Target, competence protein ComFB from Eubacteriales: MNKILHNLMEDLVIKQIDHIVDSFNCCKCEQCRLDIASYALNRLPAKYVVTTQGELITRLDSLDLQFETNVTTAITQGIILVGNNPRHEEFDN

Starting minibinder: SKRAELLAIVAAVVKPFIKRHGPDEERTIKFAKNVVRQLAPDDPDQEEYLKEAEELVKRLVKEAKND

Modelled complex:
Amino acid sequence: MNKILHNLMEDLVIKQIDHIVDSFNCCKCEQCRLDIASYALNRLPAKYVVTTQGELITRLDSLDLQFETNVTTAITQGIILVGNNPRHEEFDN
Amino acid sequence: SKRAELLAIVAAVVKPFIKRHGPDEERTIKFAKNVVRQLAPDDPDQEEYLKEAEELVKRLVKEAKND
């Protein structure tokens, strides 16, 4: 299978946002989710790997406790900043 | 209040953590306390938040085991 170069942190942040954002009372639209992800990624170290697509998925499921804490906290801080102050209007024009 | 907001955050992140990793009390308390320390660094009330987070986790873990 073909190998890919990928930042594992991007997949972890997006996956973890999907796991926890529904537990918060905040805007959950695509723009807000991307803004939360951007906030979290800029506060976390990049983790570039060369791997296959199947191996990437397995690695996302095996992360240690401290790493999950760091990712979750960064996402939570993003939710507080972005999710409570969305950049979009609620009005339809 | 800051206390109520912090504990709401702890509950919001702990519930999915329990679903992912199972209702292990010790591990979940460690996770929740680490979250509190990162969200409220240098807060003079941090020790109170840590105790309250532990009690919240104990309740959440017990509820998950009774499911």

Nothing was measured in a lab: the structures came from a prediction model, and each effect was judged by how that model scored the interface.

## Step 1: L7M/I9L/P16S

In the binder's first helix, Ile9 lay against target Phe24, Thr76 and Ile80, Pro16 met target Ile20, and Leu7 had no steady contact. Predicted binding was weaker than for the starting design, which remained the running best. Leu9 kept the same partners and Met7 gained none, but Ser16 only grazed the target, and binder Ala12 lost its backbone hydrogen bond to target Ser23. The helix may have sat less snugly.

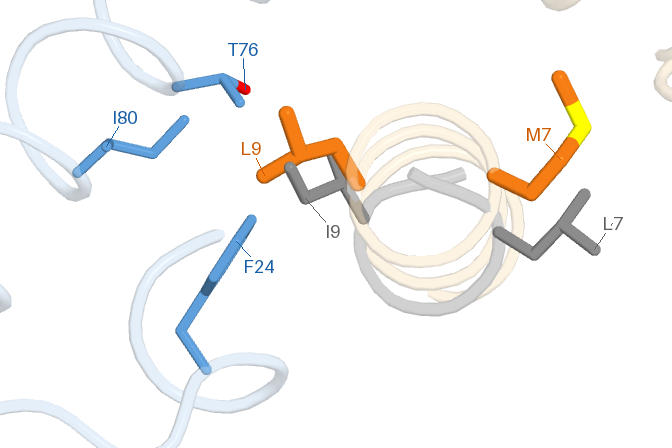
I9L and L7M with target Phe24, Thr76 and Ile80; old side chains are gray, new ones orange and target residues blue. Only one of the repeated predictions is pictured each time, with dashes for its possible hydrogen bonds; the text goes by what most predictions agree on, which may be fewer bonds.

## Step 2: F17V/K30M/L39Y

Binder Phe17 touched target Leu65 and Glu68, while in the second helix Lys30 met target Leu65 and Leu39 met target Thr73 and Gln77. Predicted affinity fell sharply. The variant could not be placed reliably, though losing the aromatic cover over Leu65 was one possible cause.

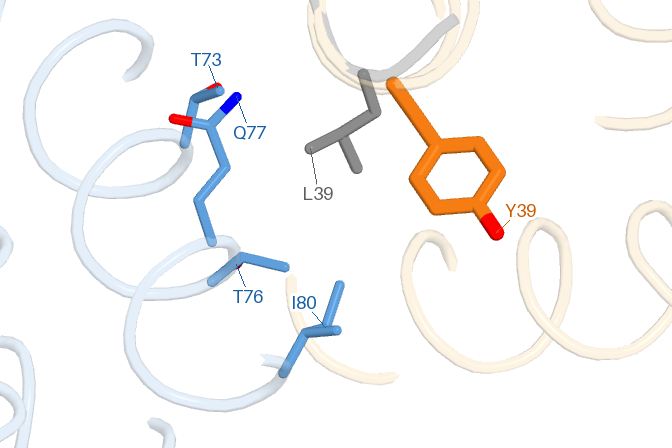
L39Y with target Thr73, Thr76, Gln77 and Ile80.

## Step 3: I9F/A12P

Binder Ile9 and Ala12 both rested on target Phe24, and Ala12 also bonded to target Ser23. The predicted effect was negative. Phe9 and Pro12 preserved the packing, but the backbone hydrogen bond disappeared, perhaps because proline distorted the helix.

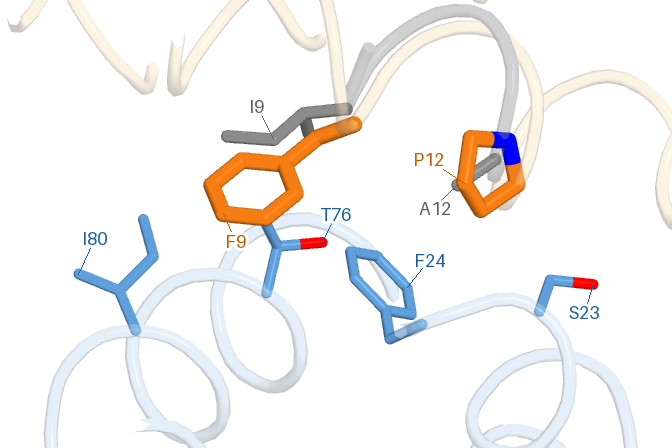
I9F and A12P with target Ser23, Phe24, Thr76 and Ile80.

## Step 4: V35S/Q38S

Binder Val35 brushed target Thr69 and Thr73, and Gln38 hydrogen-bonded to target Asn70 and Thr73. The pair was predicted to impair binding severely. No dependable arrangement emerged; the serines may have been too short to reach the target helix.

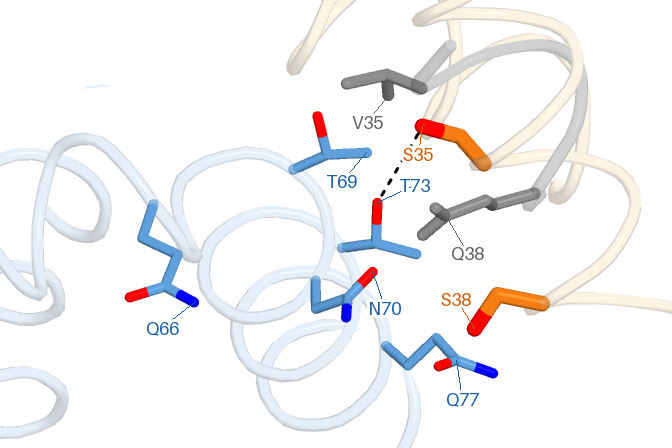
V35S and Q38S with target Thr69, Asn70 and Thr73.

## Step 5: V13A/F17S/F31Q

Binder Val13 contacted target Phe24 and Thr72. Phe17 and Phe31 shared target Leu65 and Glu68, with Phe31 extending to Thr69 and Thr72. Predicted binding was far weaker. The modelled complex was uncertain, plausibly because so much nonpolar surface was removed at once.

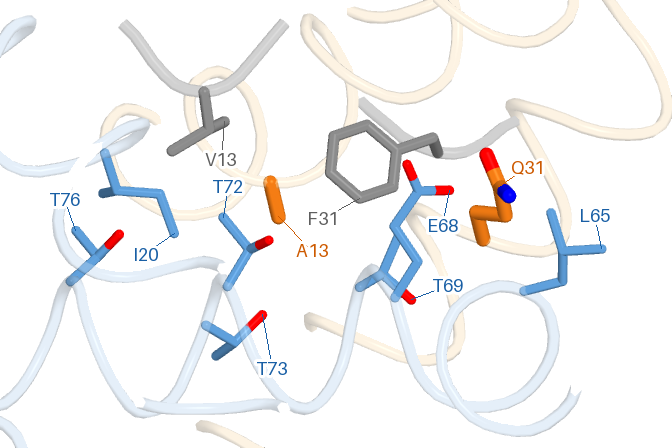
V13A and F31Q with target Leu65, Glu68, Thr69 and Thr72.

## Step 6: I9D/F31L/N34H

Binder Ile9 occupied the hydrophobic patch around target Phe24, while Phe31 and Asn34 both met target Thr69. Predicted affinity fell steeply. There were no trustworthy contacts to inspect, but a charged aspartate would probably be costly to bury in that patch.

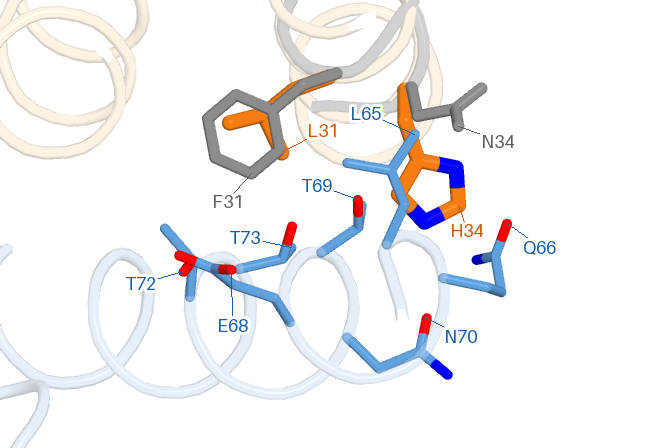
F31L and N34H with target Leu65, Glu68, Thr69 and Thr72.

## Step 7: I9P/R20I/V57A

Besides Ile9 on its patch, this step replaced binder Arg20, which leaned on target His19 and formed a salt bridge with target Glu68, and Val57, a third-helix residue without steady contact. The variant was far inferior by the score. Its placement was unresolved, with helix disruption by Pro9 a reasonable suspect.

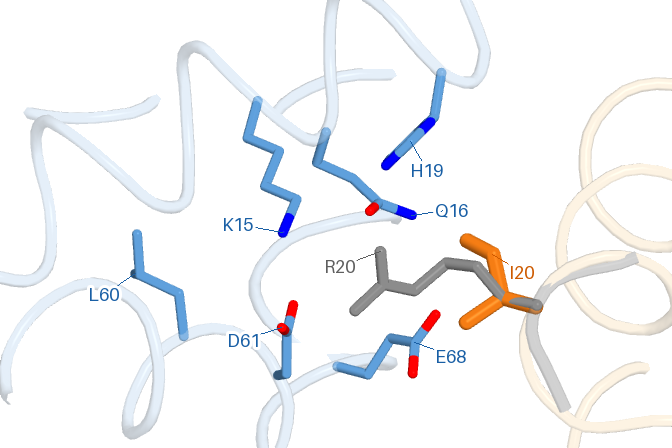
R20I with target Gln16, His19 and Glu68.

## Step 8: N34L/Q38N

Binder Asn34 touched target Thr69, and Gln38 bonded to target Asn70 and Thr73. Predicted binding was stronger, and the variant became the running best. Leu34 spread across target Leu65, Gln66 and Thr69, Asn38 retained the hydrogen bonds, and binder Val35 settled onto Thr73. The shorter amide may have drawn the helices together, though neither substitution was tested alone.

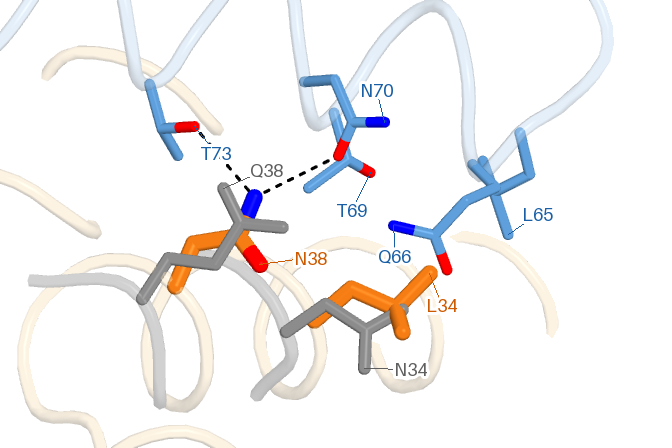
N34L and Q38N with target Leu65, Gln66, Thr69, Asn70 and Thr73.

## Step 9: K30Q/V35F/L39M

Binder Lys30 rested on target Leu65, Val35 on target Thr73, and Leu39 on target Thr73 and Gln77. Predicted affinity rose, so all three substitutions were carried forward. Phe35 spanned target Thr72, Thr73 and Thr76, while Gln30 kept Leu65 and Met39 kept Gln77. Binder Ile9 let go of target Thr76 and Ile80. Threonine methyl groups offer a ring useful nonpolar surface, which may have contributed to the joint gain.

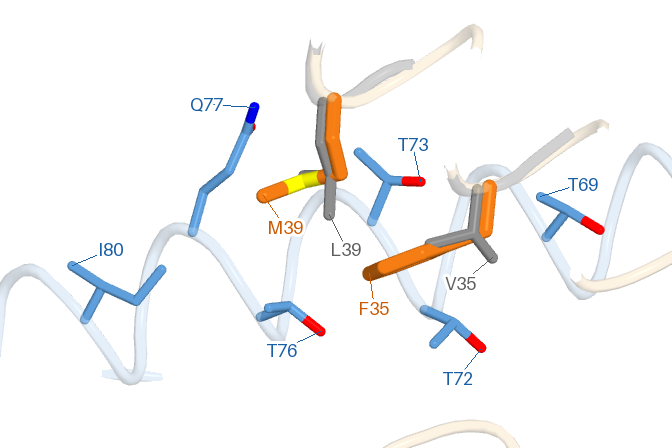
V35F and L39M with target Thr72, Thr73, Thr76 and Gln77.

## Step 10: A12Y/F35L/N38H

Binder Ala12 sat against target Ser23 and Phe24, Phe35 covered the target threonines, and Asn38 bonded to target Asn70 and Thr73. The predicted effect was strongly negative. The model found no convincing fit, possibly because bulky tyrosine and histidine crowded closely spaced sites.

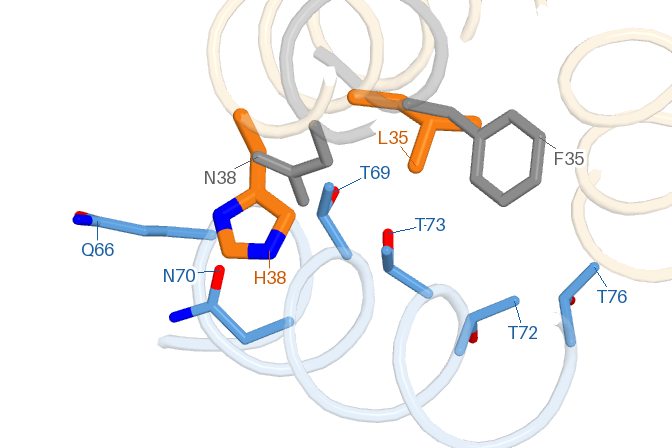
F35L and N38H with target Asn70, Thr72, Thr73 and Thr76.

## Step 11: V13M/F17Y

Binder Val13 bridged target Phe24 and Thr72, and Phe17 lay over target Leu65 and Glu68. Predicted binding became much weaker. Tyr17 kept its partners, but Met13 lost Phe24, and binder Gln30 left Leu65. The longer methionine or the added hydroxyl may have shifted a tight fit.

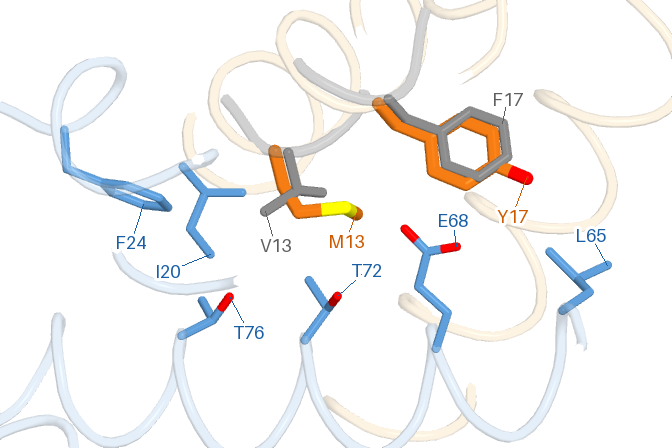
V13M and F17Y with target Phe24, Leu65, Glu68 and Thr72.

## Step 12: R20M/F35L

Binder Arg20 engaged target His19 and Glu68, and Phe35 engaged target Thr72, Thr73 and Thr76. These substitutions were predicted to impair binding. Met20 held His19 without the salt bridge, and Leu35 merely skimmed the target, suggesting that leucine could not fill the ring's space.

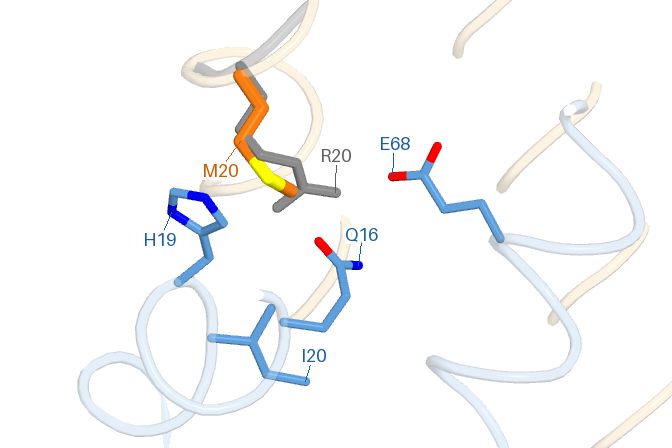
R20M with target His19 and Glu68.

## Step 13: R27E/L34V/F35S

Binder Arg27 scarcely reached target Leu65, whereas Leu34 and Phe35 lay along the target helix between Leu65 and Thr76. A large fall in predicted affinity followed. The binder's position was uncertain, perhaps because shrinking two neighbours stripped away much of its second helix's packing.

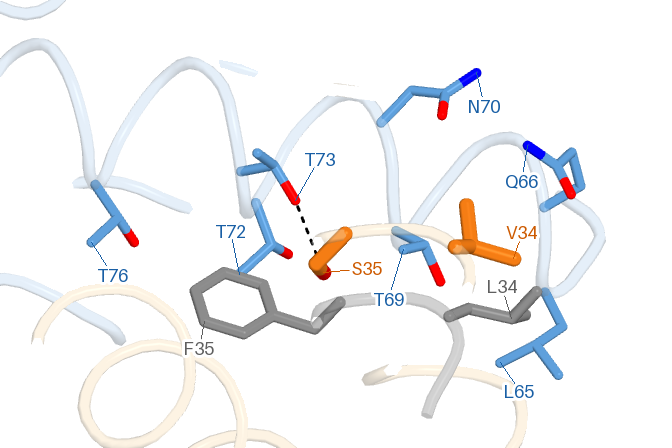
L34V and F35S with target Leu65, Thr69, Thr73 and Thr76.

## Step 14: V13A/L34V

Binder Val13 touched target Phe24 and Thr72, and Leu34 touched target Leu65, Gln66 and Thr69. By the score, the result was inferior to the running best. Ala13 hardly reached its partners, and Val34 kept only Thr69. Binder Ile9 regained target Ile80, but the bond to target Ser23 vanished. The smaller side chains probably left the interface underfilled.

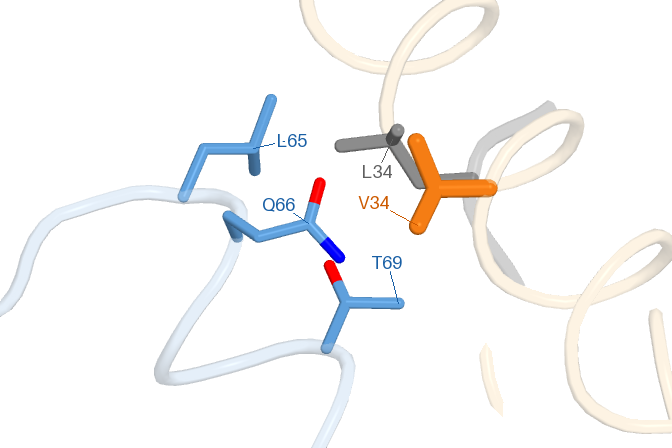
L34V with target Leu65, Gln66 and Thr69.

## Step 15: R20I/K51R

Binder Arg20 contacted target His19 and Glu68; Lys51, in the third helix, had no steady partner. Predicted binding was essentially unchanged, and the running best stood. Ile20 kept His19 and Arg51 stayed off the target. The lost salt bridge thus seemed dispensable, pointing to F35L as the likelier problem in step 12.

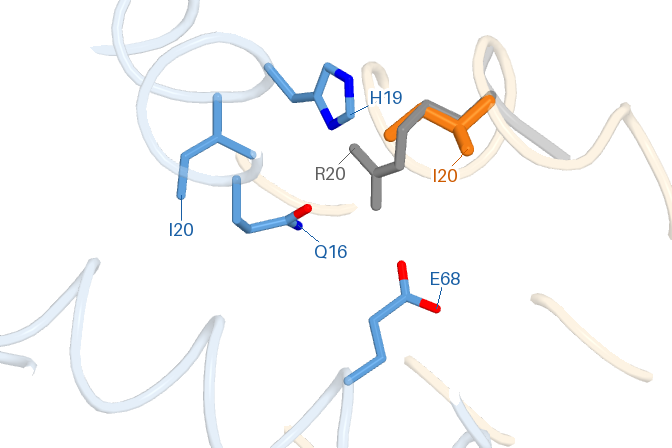
R20I with target His19, Ile20 and Glu68.

## Step 16: L34N/D67Q

Binder Leu34 covered target Leu65, Gln66 and Thr69, while the binder's terminal Asp67 made no lasting contact. The predicted effect was about neutral, and neither substitution was kept. Asn34 touched Thr69 and hydrogen-bonded to Gln66, and Gln67 remained free. The new bond may have offset the lost packing, or leucine may have mattered less than Q38N in step 8.

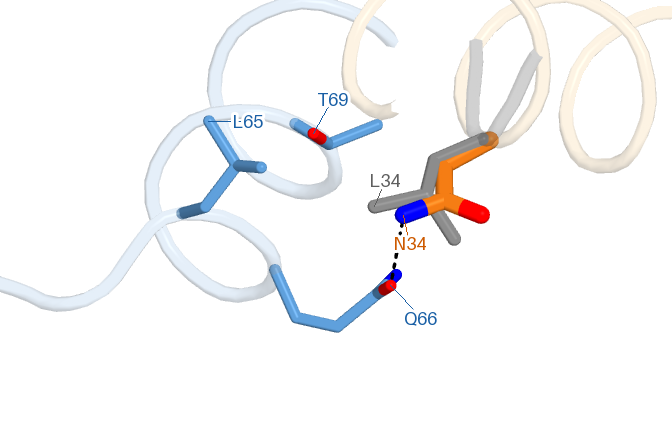
L34N with target Leu65, Gln66 and Thr69.

## Step 17: F17N/F31Y/N38G

Binder Phe17 and Phe31 shared target Leu65, and Asn38 bonded to target Asn70 and Thr73. Predicted affinity fell. Asn17 hydrogen-bonded to target Glu68 and Tyr31 to target Thr72, while binder Met39 gained Thr73. However, Asn17 left Leu65, Gly38 lost the amide's bonds, and binder His21 stopped packing against Glu68. The new contacts apparently did not repay those losses.

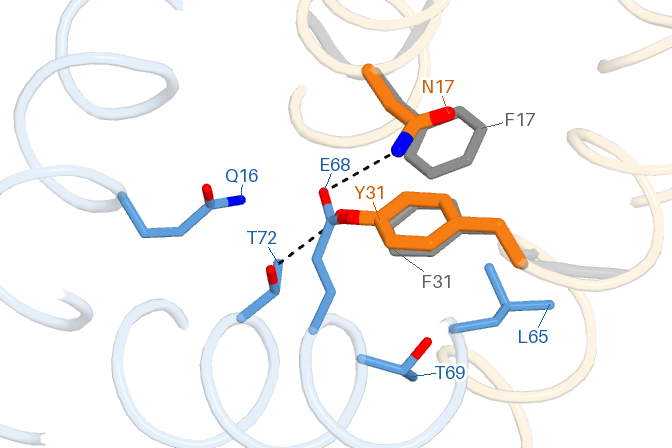
F17N and F31Y with target Leu65, Glu68, Thr69 and Thr72.

## Step 18: P16I/R20N/M39H

Binder Pro16 met target Ile20, Arg20 met target His19 and Glu68, and Met39 met target Gln77. The combination was predicted to impair binding greatly. Ile16 kept its partner, but Asn20 disengaged and His39 made only glancing contact. Binder Ala12 and Val13 also lost target Ser23 and Phe24, respectively, suggesting that the first helix had loosened.

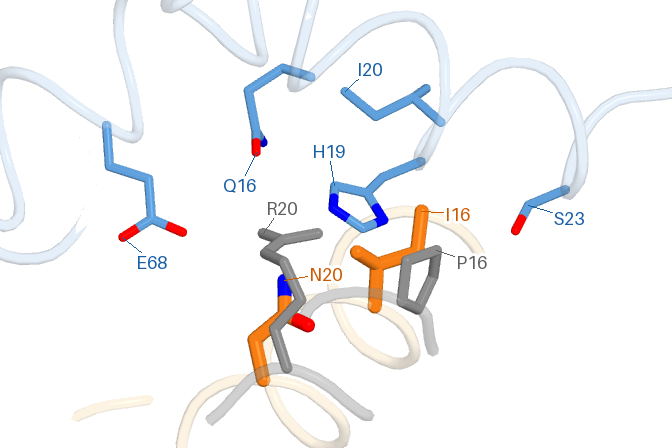
P16I and R20N with target His19, Ile20, Ser23 and Glu68.

## Step 19: A12T/F31Q/L34Y

Binder Ala12 bonded to target Ser23, Phe31 covered target Leu65, Thr69 and Thr72, and Leu34 covered target Leu65, Gln66 and Thr69. Predicted binding was far weaker. Gln31 hydrogen-bonded to Thr69, and Tyr34 to target Gln66 and Asn70, but Gln31 lost Thr72 and Thr12 lacked the Ser23 bond. Added polar contacts again seemed a poor exchange for the existing fit.

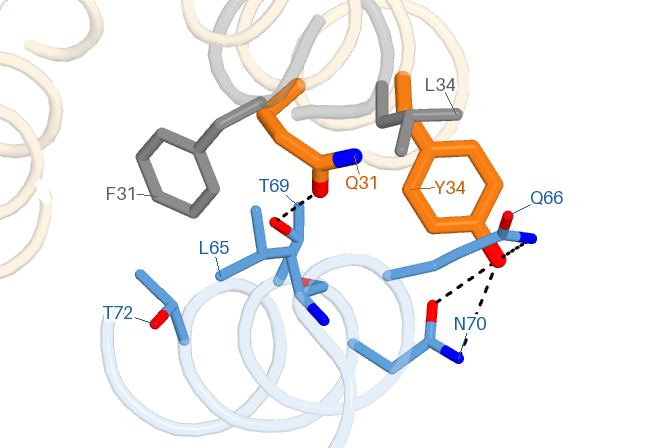
F31Q and L34Y with target Leu65, Gln66, Thr69, Asn70 and Thr72.

## What the predictions favor

The best design overall came from step 9. It carried K30Q/N34L/V35F/Q38N/L39M, had a confidently modelled interface, and was far superior to the start by the score.

Its sequence: SKRAELLAIVAAVVKPFIKRHGPDEERTIQFAKLFVRNMAPDDPDQEEYLKEAEELVKRLVKEAKND

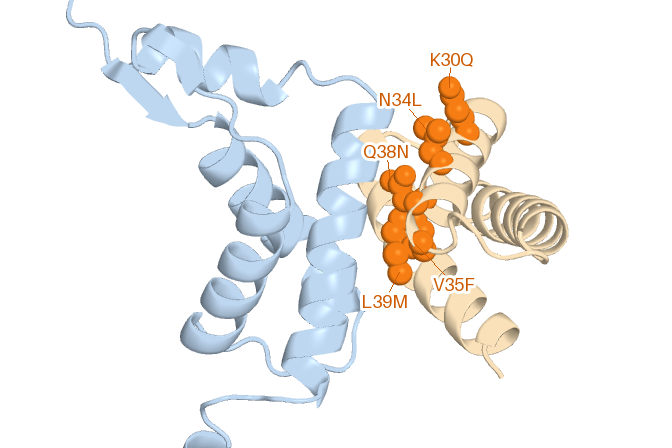
The final complex, with the target pale blue, the binder pale orange and side chains that differ from the start as orange spheres.

Against ComFB, the predictions favor a closely fitted nonpolar centre on the binder: Val13 between target Phe24 and Thr72, Phe17 and Phe31 around target Leu65, and Phe35 across target Thr72, Thr73 and Thr76. Around it, they favor a hydrophobic residue at binder position 9, a small Ala12 whose backbone can bond to target Ser23, and an amide such as Asn38 for target Asn70 and Thr73. Binder position 34 accepted leucine or asparagine, and position 20 accepted arginine or isoleucine, both touching target His19.

The predictions disfavor shrinking the central side chains or making them polar, enlarging binder residues 12 and 13, and adding prolines to the first helix. Because every step combined substitutions, these preferences for individual positions remain inferences.